The target was a PTS EIIB type-2 domain-containing protein from Eubacteriales, possibly a single domain of it.

Target sequence: MIMKKLKVIIACGSGAVTSTMCSGIVKEIAENNGISAEVTTCSIMEFESQHQSYDVKFTTMGYKFPEEEKYAMNIFPLITGLNAAACKEKIAQMLINAAQEK

Starting binder sequence: PSERERRLAIFNLLQKGLEKILREAYRGASDEEIKRLARKYAKMIVEAYRESGGGNPSEEEAAKALKNMAEYFKELAKKMTFEEVLKEAAKFQ

Predicted starting complex, target first:
Amino acid sequence: MIMKKLKVIIACGSGAVTSTMCSGIVKEIAENNGISAEVTTCSIMEFESQHQSYDVKFTTMGYKFPEEEKYAMNIFPLITGLNAAACKEKIAQMLINAAQEK
Amino acid sequence: PSERERRLAIFNLLQKGLEKILREAYRGASDEEIKRLARKYAKMIVEAYRESGGGNPSEEEAAKALKNMAEYFKELAKKMTFEEVLKEAAKFQ
Repeated sequence: MIMKKLKVIIACGSGAVTSTMCSGIVKEIAENNGISAEVTTCSIMEFESQHQSYDVKFTTMGYKFPEEEKYAMNIFPLITGLNAAACKEKIAQMLINAAQEK
Repeated sequence: PSERERRLAIFNLLQKGLEKILREAYRGASDEEIKRLARKYAKMIVEAYRESGGGNPSEEEAAKALKNMAEYFKELAKKMTFEEVLKEAAKFQ
């Protein structure tokens, strides 16, 4: 049985170090929930041109997603540590929902 | 104190802390640019907290955020120049 693989993009305005930290957290959440995810990190410029081809979209900046984007959210709380546990729960639920729908 | 006064106090605490953090991470950066960037990040912290279901951060929560942001900018400075950080930050309003 071929497992559905989610394409996840993470945009971090603070460069590769922050993108790697956030990528690791998202990958761990996916693994803990049995979800196969391909996580790509990028700059904000790359995000604006590329994000349409991804299933789930995370940013750490003030990019505002249209309400039609069901699988997009801000994950800056992972960096600040404020409500990080709640943020991780929302990430997990979003990944689960996206995997089920795709 | 009023809710508005508490929000302003926390915002100022975050901004002042971020100015100190940025000055340590990016020695030689102009005071004006550091203040402007610190204000932008303070705004981002408060807005993301509100969007995640929080209200206004407490002083303890603000201190926690500043501790994490110190680590964040310490690592960032190993990879990005101050000018590069300013360019990326300019894309957010």

All structures and changes in binding described here were predicted by a computational model, and none was measured.

## Variant 1: Y72R

In helix 3 of the binder, Y72 lay against target T18 and I79. Substituting arginine sharply reduced predicted binding, and the starting design remained the incumbent. The variant could not be placed reliably on the target. A flexible, charged side chain was probably a poor replacement for a ring on this largely nonpolar patch.

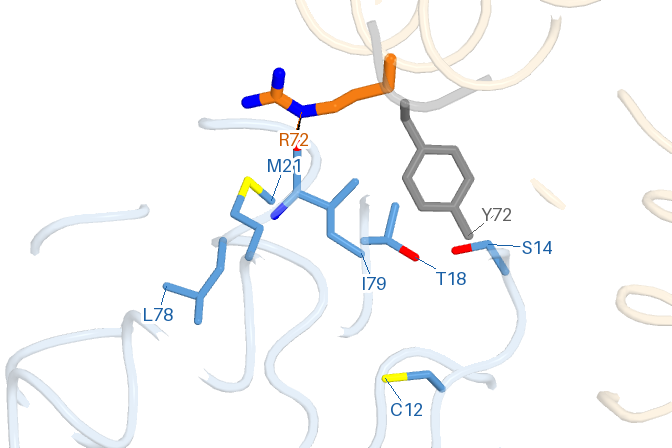
Y72R near target T18 and I79, with the old side chain in gray, the new one in orange and target residues in blue. Here and below, any dashes link polar atoms that lie close in one sampled model; the text goes by what most predictions agree on, which may be fewer bonds.

## Variant 2: E88Q

E88, in binder helix 4, only grazed target C12, G13, S14 and S43. With glutamine, predicted binding was essentially unchanged, and the substitution was not kept. Q88 settled against target G13, I44 and M61, and binder Q93 gained a backbone hydrogen bond with target G62, while binder M80 left target S14. The gains and the loss may have offset each other.

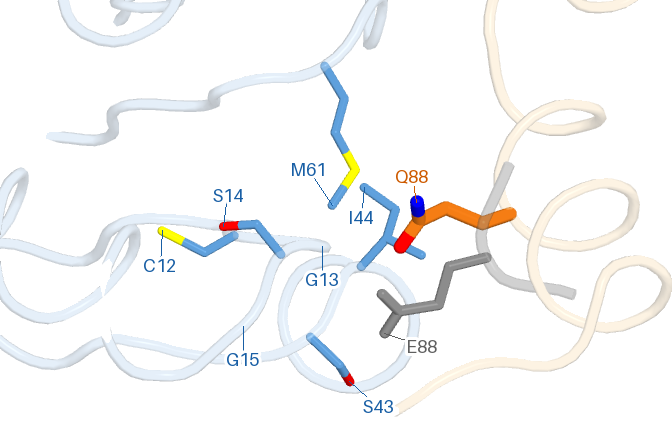
E88Q with target G13, S14, I44 and M61.

## Variant 3: K79R

Arginine replaced binder K79, a helix 3 residue in marginal contact with target V17. The exchange was predicted to be harmless but offered no gain, so the incumbent stood. R79 merely brushed target G15 and A16, as might be expected when one long cation replaces another at the rim.

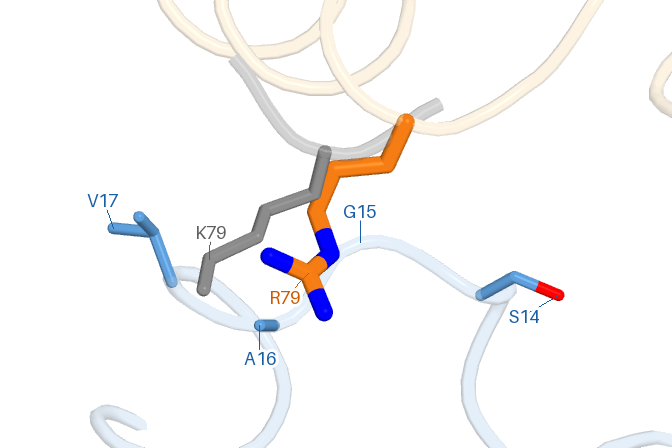
K79R beside target G15, A16 and V17.

## Variant 4: K91S

Binder K91, in helix 4, rested on target M45 and was shortened to serine. The variant ranked level with the incumbent and was set aside. S91 made only faint contact with target I44, suggesting that the lysine's contact with M45 had contributed little.

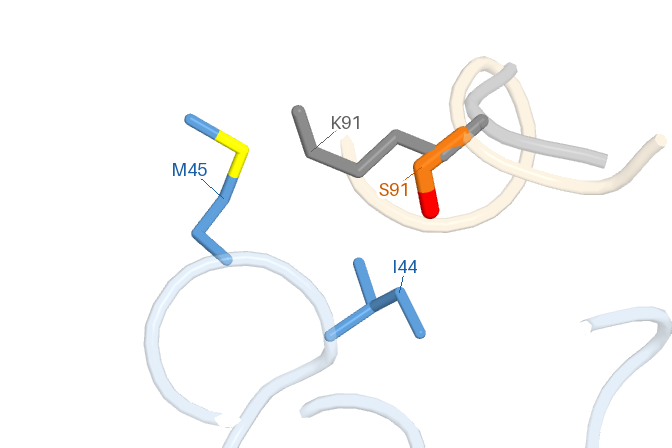
K91S with target I44 and M45.

## Variant 5: E88L

Leucine was placed at binder position 88, where glutamate skimmed target C12, G13, S14 and S43. Predicted affinity decreased, and E88 was retained. L88 met target I44 and M61, and binder M80 lost target S14. Glutamine had caused similar changes without penalty, although it also brought the backbone bond to target G62. A polar tip may suit this site better, but the contacts did not settle the cause.

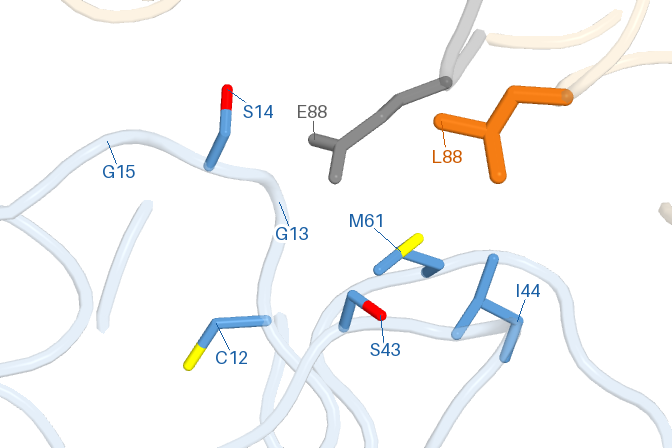
E88L among target G13, S14, I44 and M61.

## Variant 6: Y41K and M69Q

Binder Y41 in helix 2 and M69 in helix 3, both in contact with target F76, became lysine and glutamine. Together the substitutions were predicted to be very harmful, and neither was kept. No dependable bound arrangement emerged. Surrounding the target's phenyl ring with polar groups plausibly disrupted a hydrophobic anchor, though the share of each substitution was unknown.

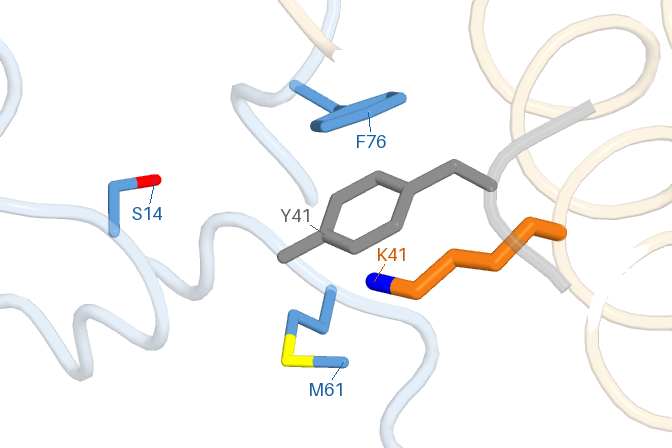
Y41K with target S14, M61 and F76.

## Variant 7: E51K and E61R

Two binder glutamates were given positive charges: E51 in helix 2, loosely adjoining target N74 and K90, and E61 in helix 3, lying against target L82. The pair ranked lower than the incumbent and was discarded. K51 formed a backbone hydrogen bond to target K90 and R61 still reached L82, but binder K64 lost its packing and hydrogen bond with target G81. R61 may have repelled this lysine, about a helical turn away, although neither substitution was tested alone.

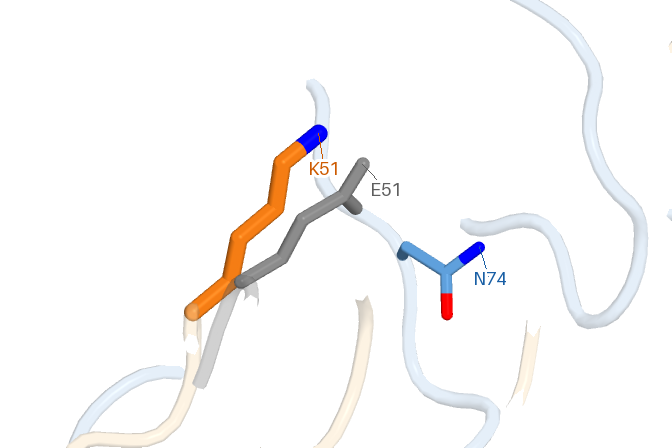
E51K near target N74.

## Variant 8: E51D

Binder E51, at the fringe of target N74 and K90, was shortened to aspartate. Predicted affinity hardly moved, leaving the incumbent in place. D51 made a backbone hydrogen bond to target K90, as K51 had. That bond thus appeared with either charge and brought no evident benefit.

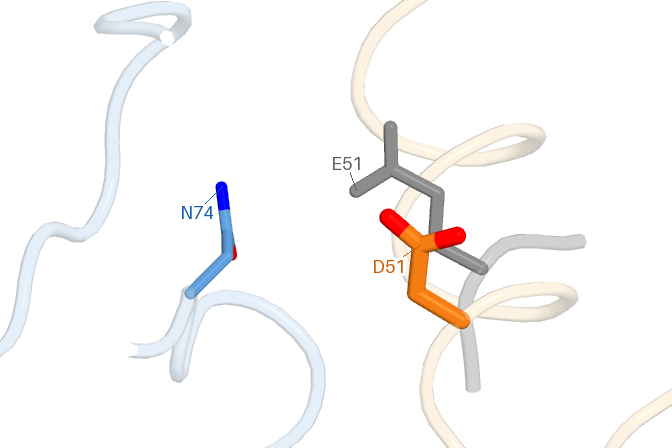
E51D near target N74.

## Variant 9: Y72F and F92L

Phenylalanine replaced binder Y72, which contacted target T18 and I79, and leucine replaced F92, which lay in the binder's terminal loop against target I44, M61 and G62. Predicted binding was about the same, and the pair was not adopted. F72 preserved both contacts, while L92 kept M61 and G62 but lost I44. Taken with Y72R, this suggested that the ring at position 72 mattered more than its hydroxyl.

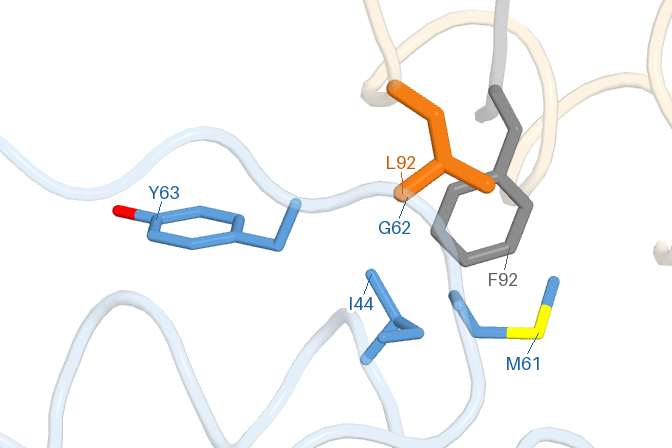
F92L with target I44, M61, G62 and Y63.

## Variant 10: S52R

Binder S52, in helix 2, was hydrogen-bonded to target N83. Arginine at this position caused a large decrease in predicted affinity and was rejected. The model found no convincing way to dock the variant. The long side chain probably could neither fit the space occupied by serine nor reproduce its short-range bond.

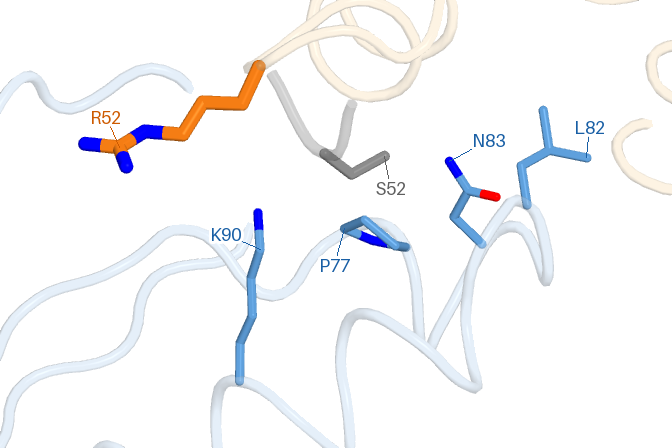
S52R, laid onto the earlier design's pose, with target P77, L82, N83 and K90.

## Variant 11: L76K and K91Y

Binder L76, in helix 3 against target S14, became lysine, and binder K91, against target M45, became tyrosine. Predicted binding improved, and this variant became the incumbent.

K76 hydrogen-bonded to the backbone of target G13, and Y91 spread across target I44, M45 and E48. Binder Y72 also gained contact with target F76, binder E88 with target M61, and binder Q93 a backbone bond with target G62, while binder M80 lost target S14. Both an amine able to reach the loop backbone and a ring covering the target helix could have helped, and the credit could not be divided.

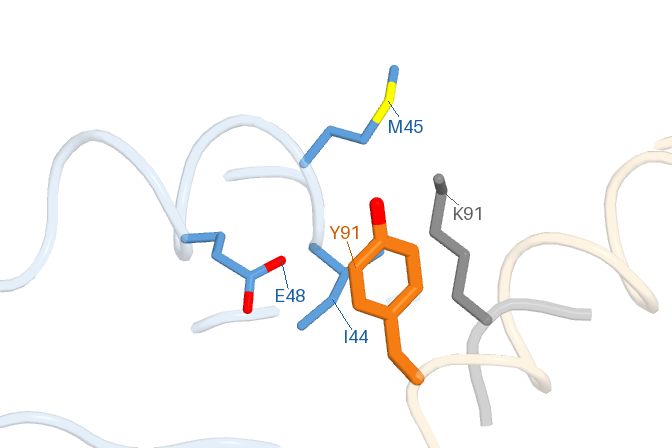
K91Y with target I44, M45 and E48.

## Variant 12: Y49H

Histidine replaced binder Y49, a helix 2 residue lying across target L82 and N83. The substitution was predicted to be neutral and was not carried forward. H49 held L82 but no longer reached N83, and binder K64 moved against L82. A smaller ring apparently sufficed, perhaps because the leucine stayed covered.

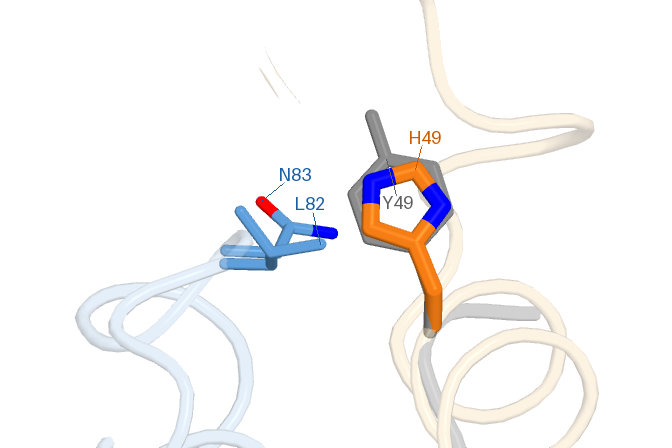
Y49H with target L82 and N83.

## Variant 13: Y49W and E88M

Binder Y49, on target L82 and N83, was enlarged to tryptophan, while binder E88, now against target G13 and M61, became methionine. Predicted binding was reduced, so the incumbent was retained.

Both new residues kept these contacts, and W49 added a backbone hydrogen bond to N83. Binder S52 gained contact with target A86, and binder Y91 with target Y63. However, S52 lost its hydrogen bond to N83, and binder K64 disengaged from target G81. The bulky indole may have displaced these polar contacts, but methionine could also have contributed, given the earlier result with E88L.

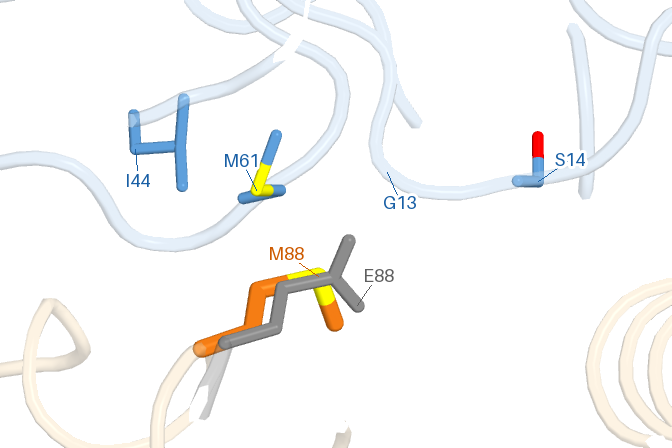
E88M with target G13, S14, I44 and M61.

## Variant 14: E75D

Binder E75, in helix 3, had only a glancing contact with target V17. With aspartate in its place, predicted affinity increased, and the variant took over as incumbent.

D75 nestled against target G15 and V17 and hydrogen-bonded to the backbone of V17 and T18, as well as to the T18 side chain. These residues lie at the start of a target helix, where exposed amide groups favor a negative charge. The shorter side chain probably positioned its carboxylate to cap that helix, outweighing the loss of binder Y72's contact with target F76 and binder E88's with target G13.

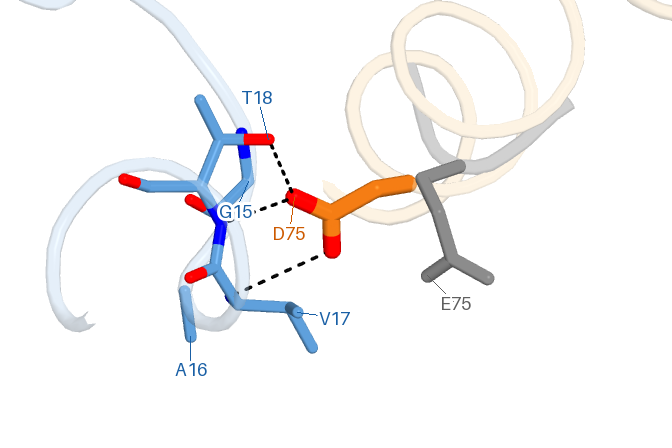
E75D with target G15, A16, V17 and T18.

## Variant 15: Y91R

Binder Y91, by this point resting on target I44 and E48, was exchanged for arginine. The variant ranked neither higher nor lower, and tyrosine stayed. R91 formed a salt bridge with E48 and binder A48 gained contact with target F76, but the I44 contact and the backbone bond between binder Q93 and target G62 disappeared. Charge pairing seemed to be a roughly even trade for aromatic packing.

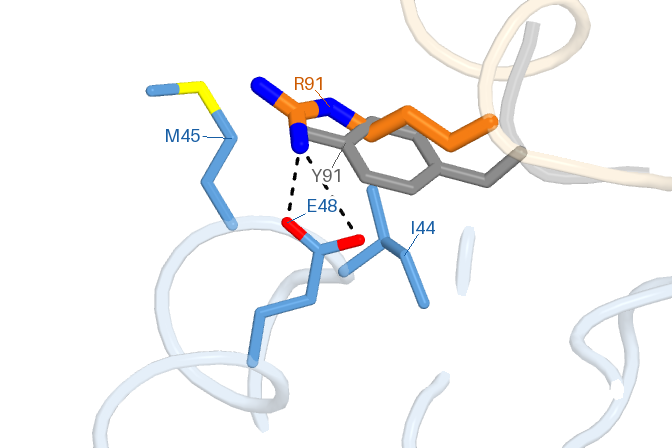
Y91R with target I44, M45 and E48.

## Variant 16: M44F and K76S

Binder M44, in helix 2 against target M61 and F76, became phenylalanine, and binder K76, bonded to the backbone of target G13, became serine. The combination was predicted to be harmful and was dropped.

F44 kept both contacts and extended to target G62 and N74, whereas S76 scarcely reached the target's G13–G15 loop. Backbone hydrogen bonds were also lost between binder D75 and target V17, and between binder Q93 and target G62. Crowding by the ring, loss of the lysine's bond, or both could have been responsible.

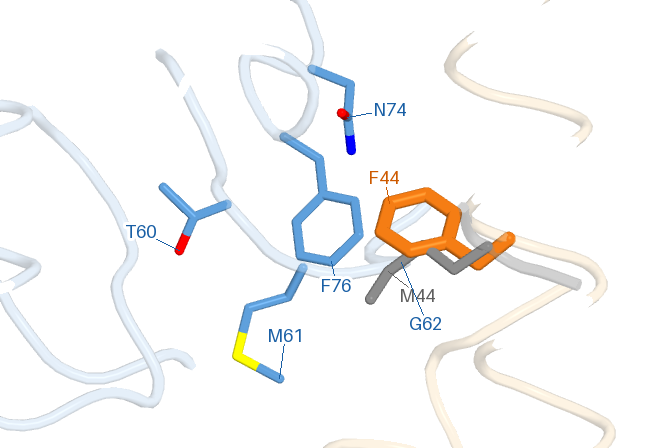
M44F with target M61, G62, N74 and F76.

## Variant 17: M44A

Binder M44, still against target M61 and F76, was trimmed to alanine. This variant ranked higher and replaced the incumbent.

A44 retained both contacts despite its size. Binder Y41 gained target M61, binder A48 gained target F76, and binder E47 formed a salt bridge with target K64, while binder S52 lost some packing against target N83. Removing bulk probably let helix 2 sit closer to the target, which would also fit the result for the variant containing F44.

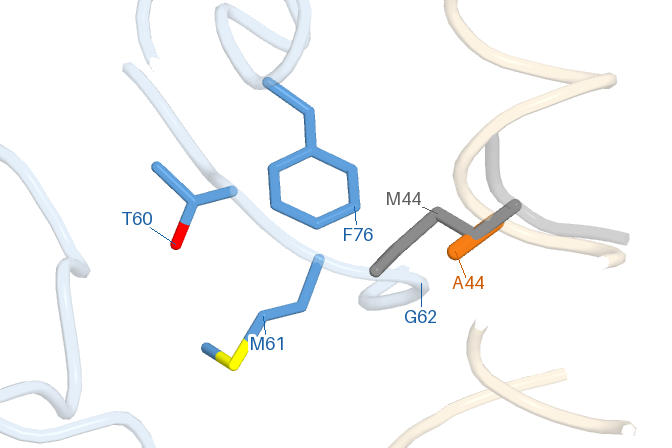
M44A with target T60, M61, G62 and F76.

## Final design and target preferences

The best design overall carried M44A, E75D, L76K and K91Y, and ranked far higher than the start, with a confidently predicted interface.

Final binder sequence: PSERERRLAIFNLLQKGLEKILREAYRGASDEEIKRLARKYAKAIVEAYRESGGGNPSEEEAAKALKNMAEYFKDKAKKMTFEEVLKEAAYFQ

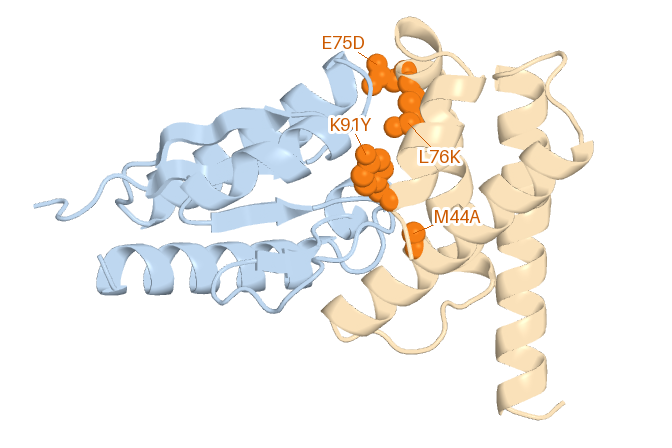
The final complex, with the target in pale blue, the binder in pale orange and side chains that differ from the start as orange spheres.

The predictions favored a close-fitting nonpolar surface around target M61 and F76, supplied by binder Y41, A48, M69 and a small residue at position 44. Binder position 72 suited an aromatic ring against target T18 and I79, and position 49 accepted tyrosine or histidine over target L82.

Around this core, the predictions favored precisely placed polar groups: aspartate at binder position 75 for the target helix start at V17 and T18, and serine at 52 for target N83. Binder K64 and N68 bonded to the backbone of target G81 and T80, and both variants that lost the K64 bond ranked lower. Binder K76 and Y91 were favored as a pair, although K76 made no clear contact in the final model and arginine served equally well at 91.

The predictions argued against arginine at binder positions 52 and 72, polar replacements for Y41 and M69 together, and leucine at 88. Added bulk at 44 or 49 and the charge reversals at 51 and 61 were disfavored only in combinations, so they warrant more tentative caution.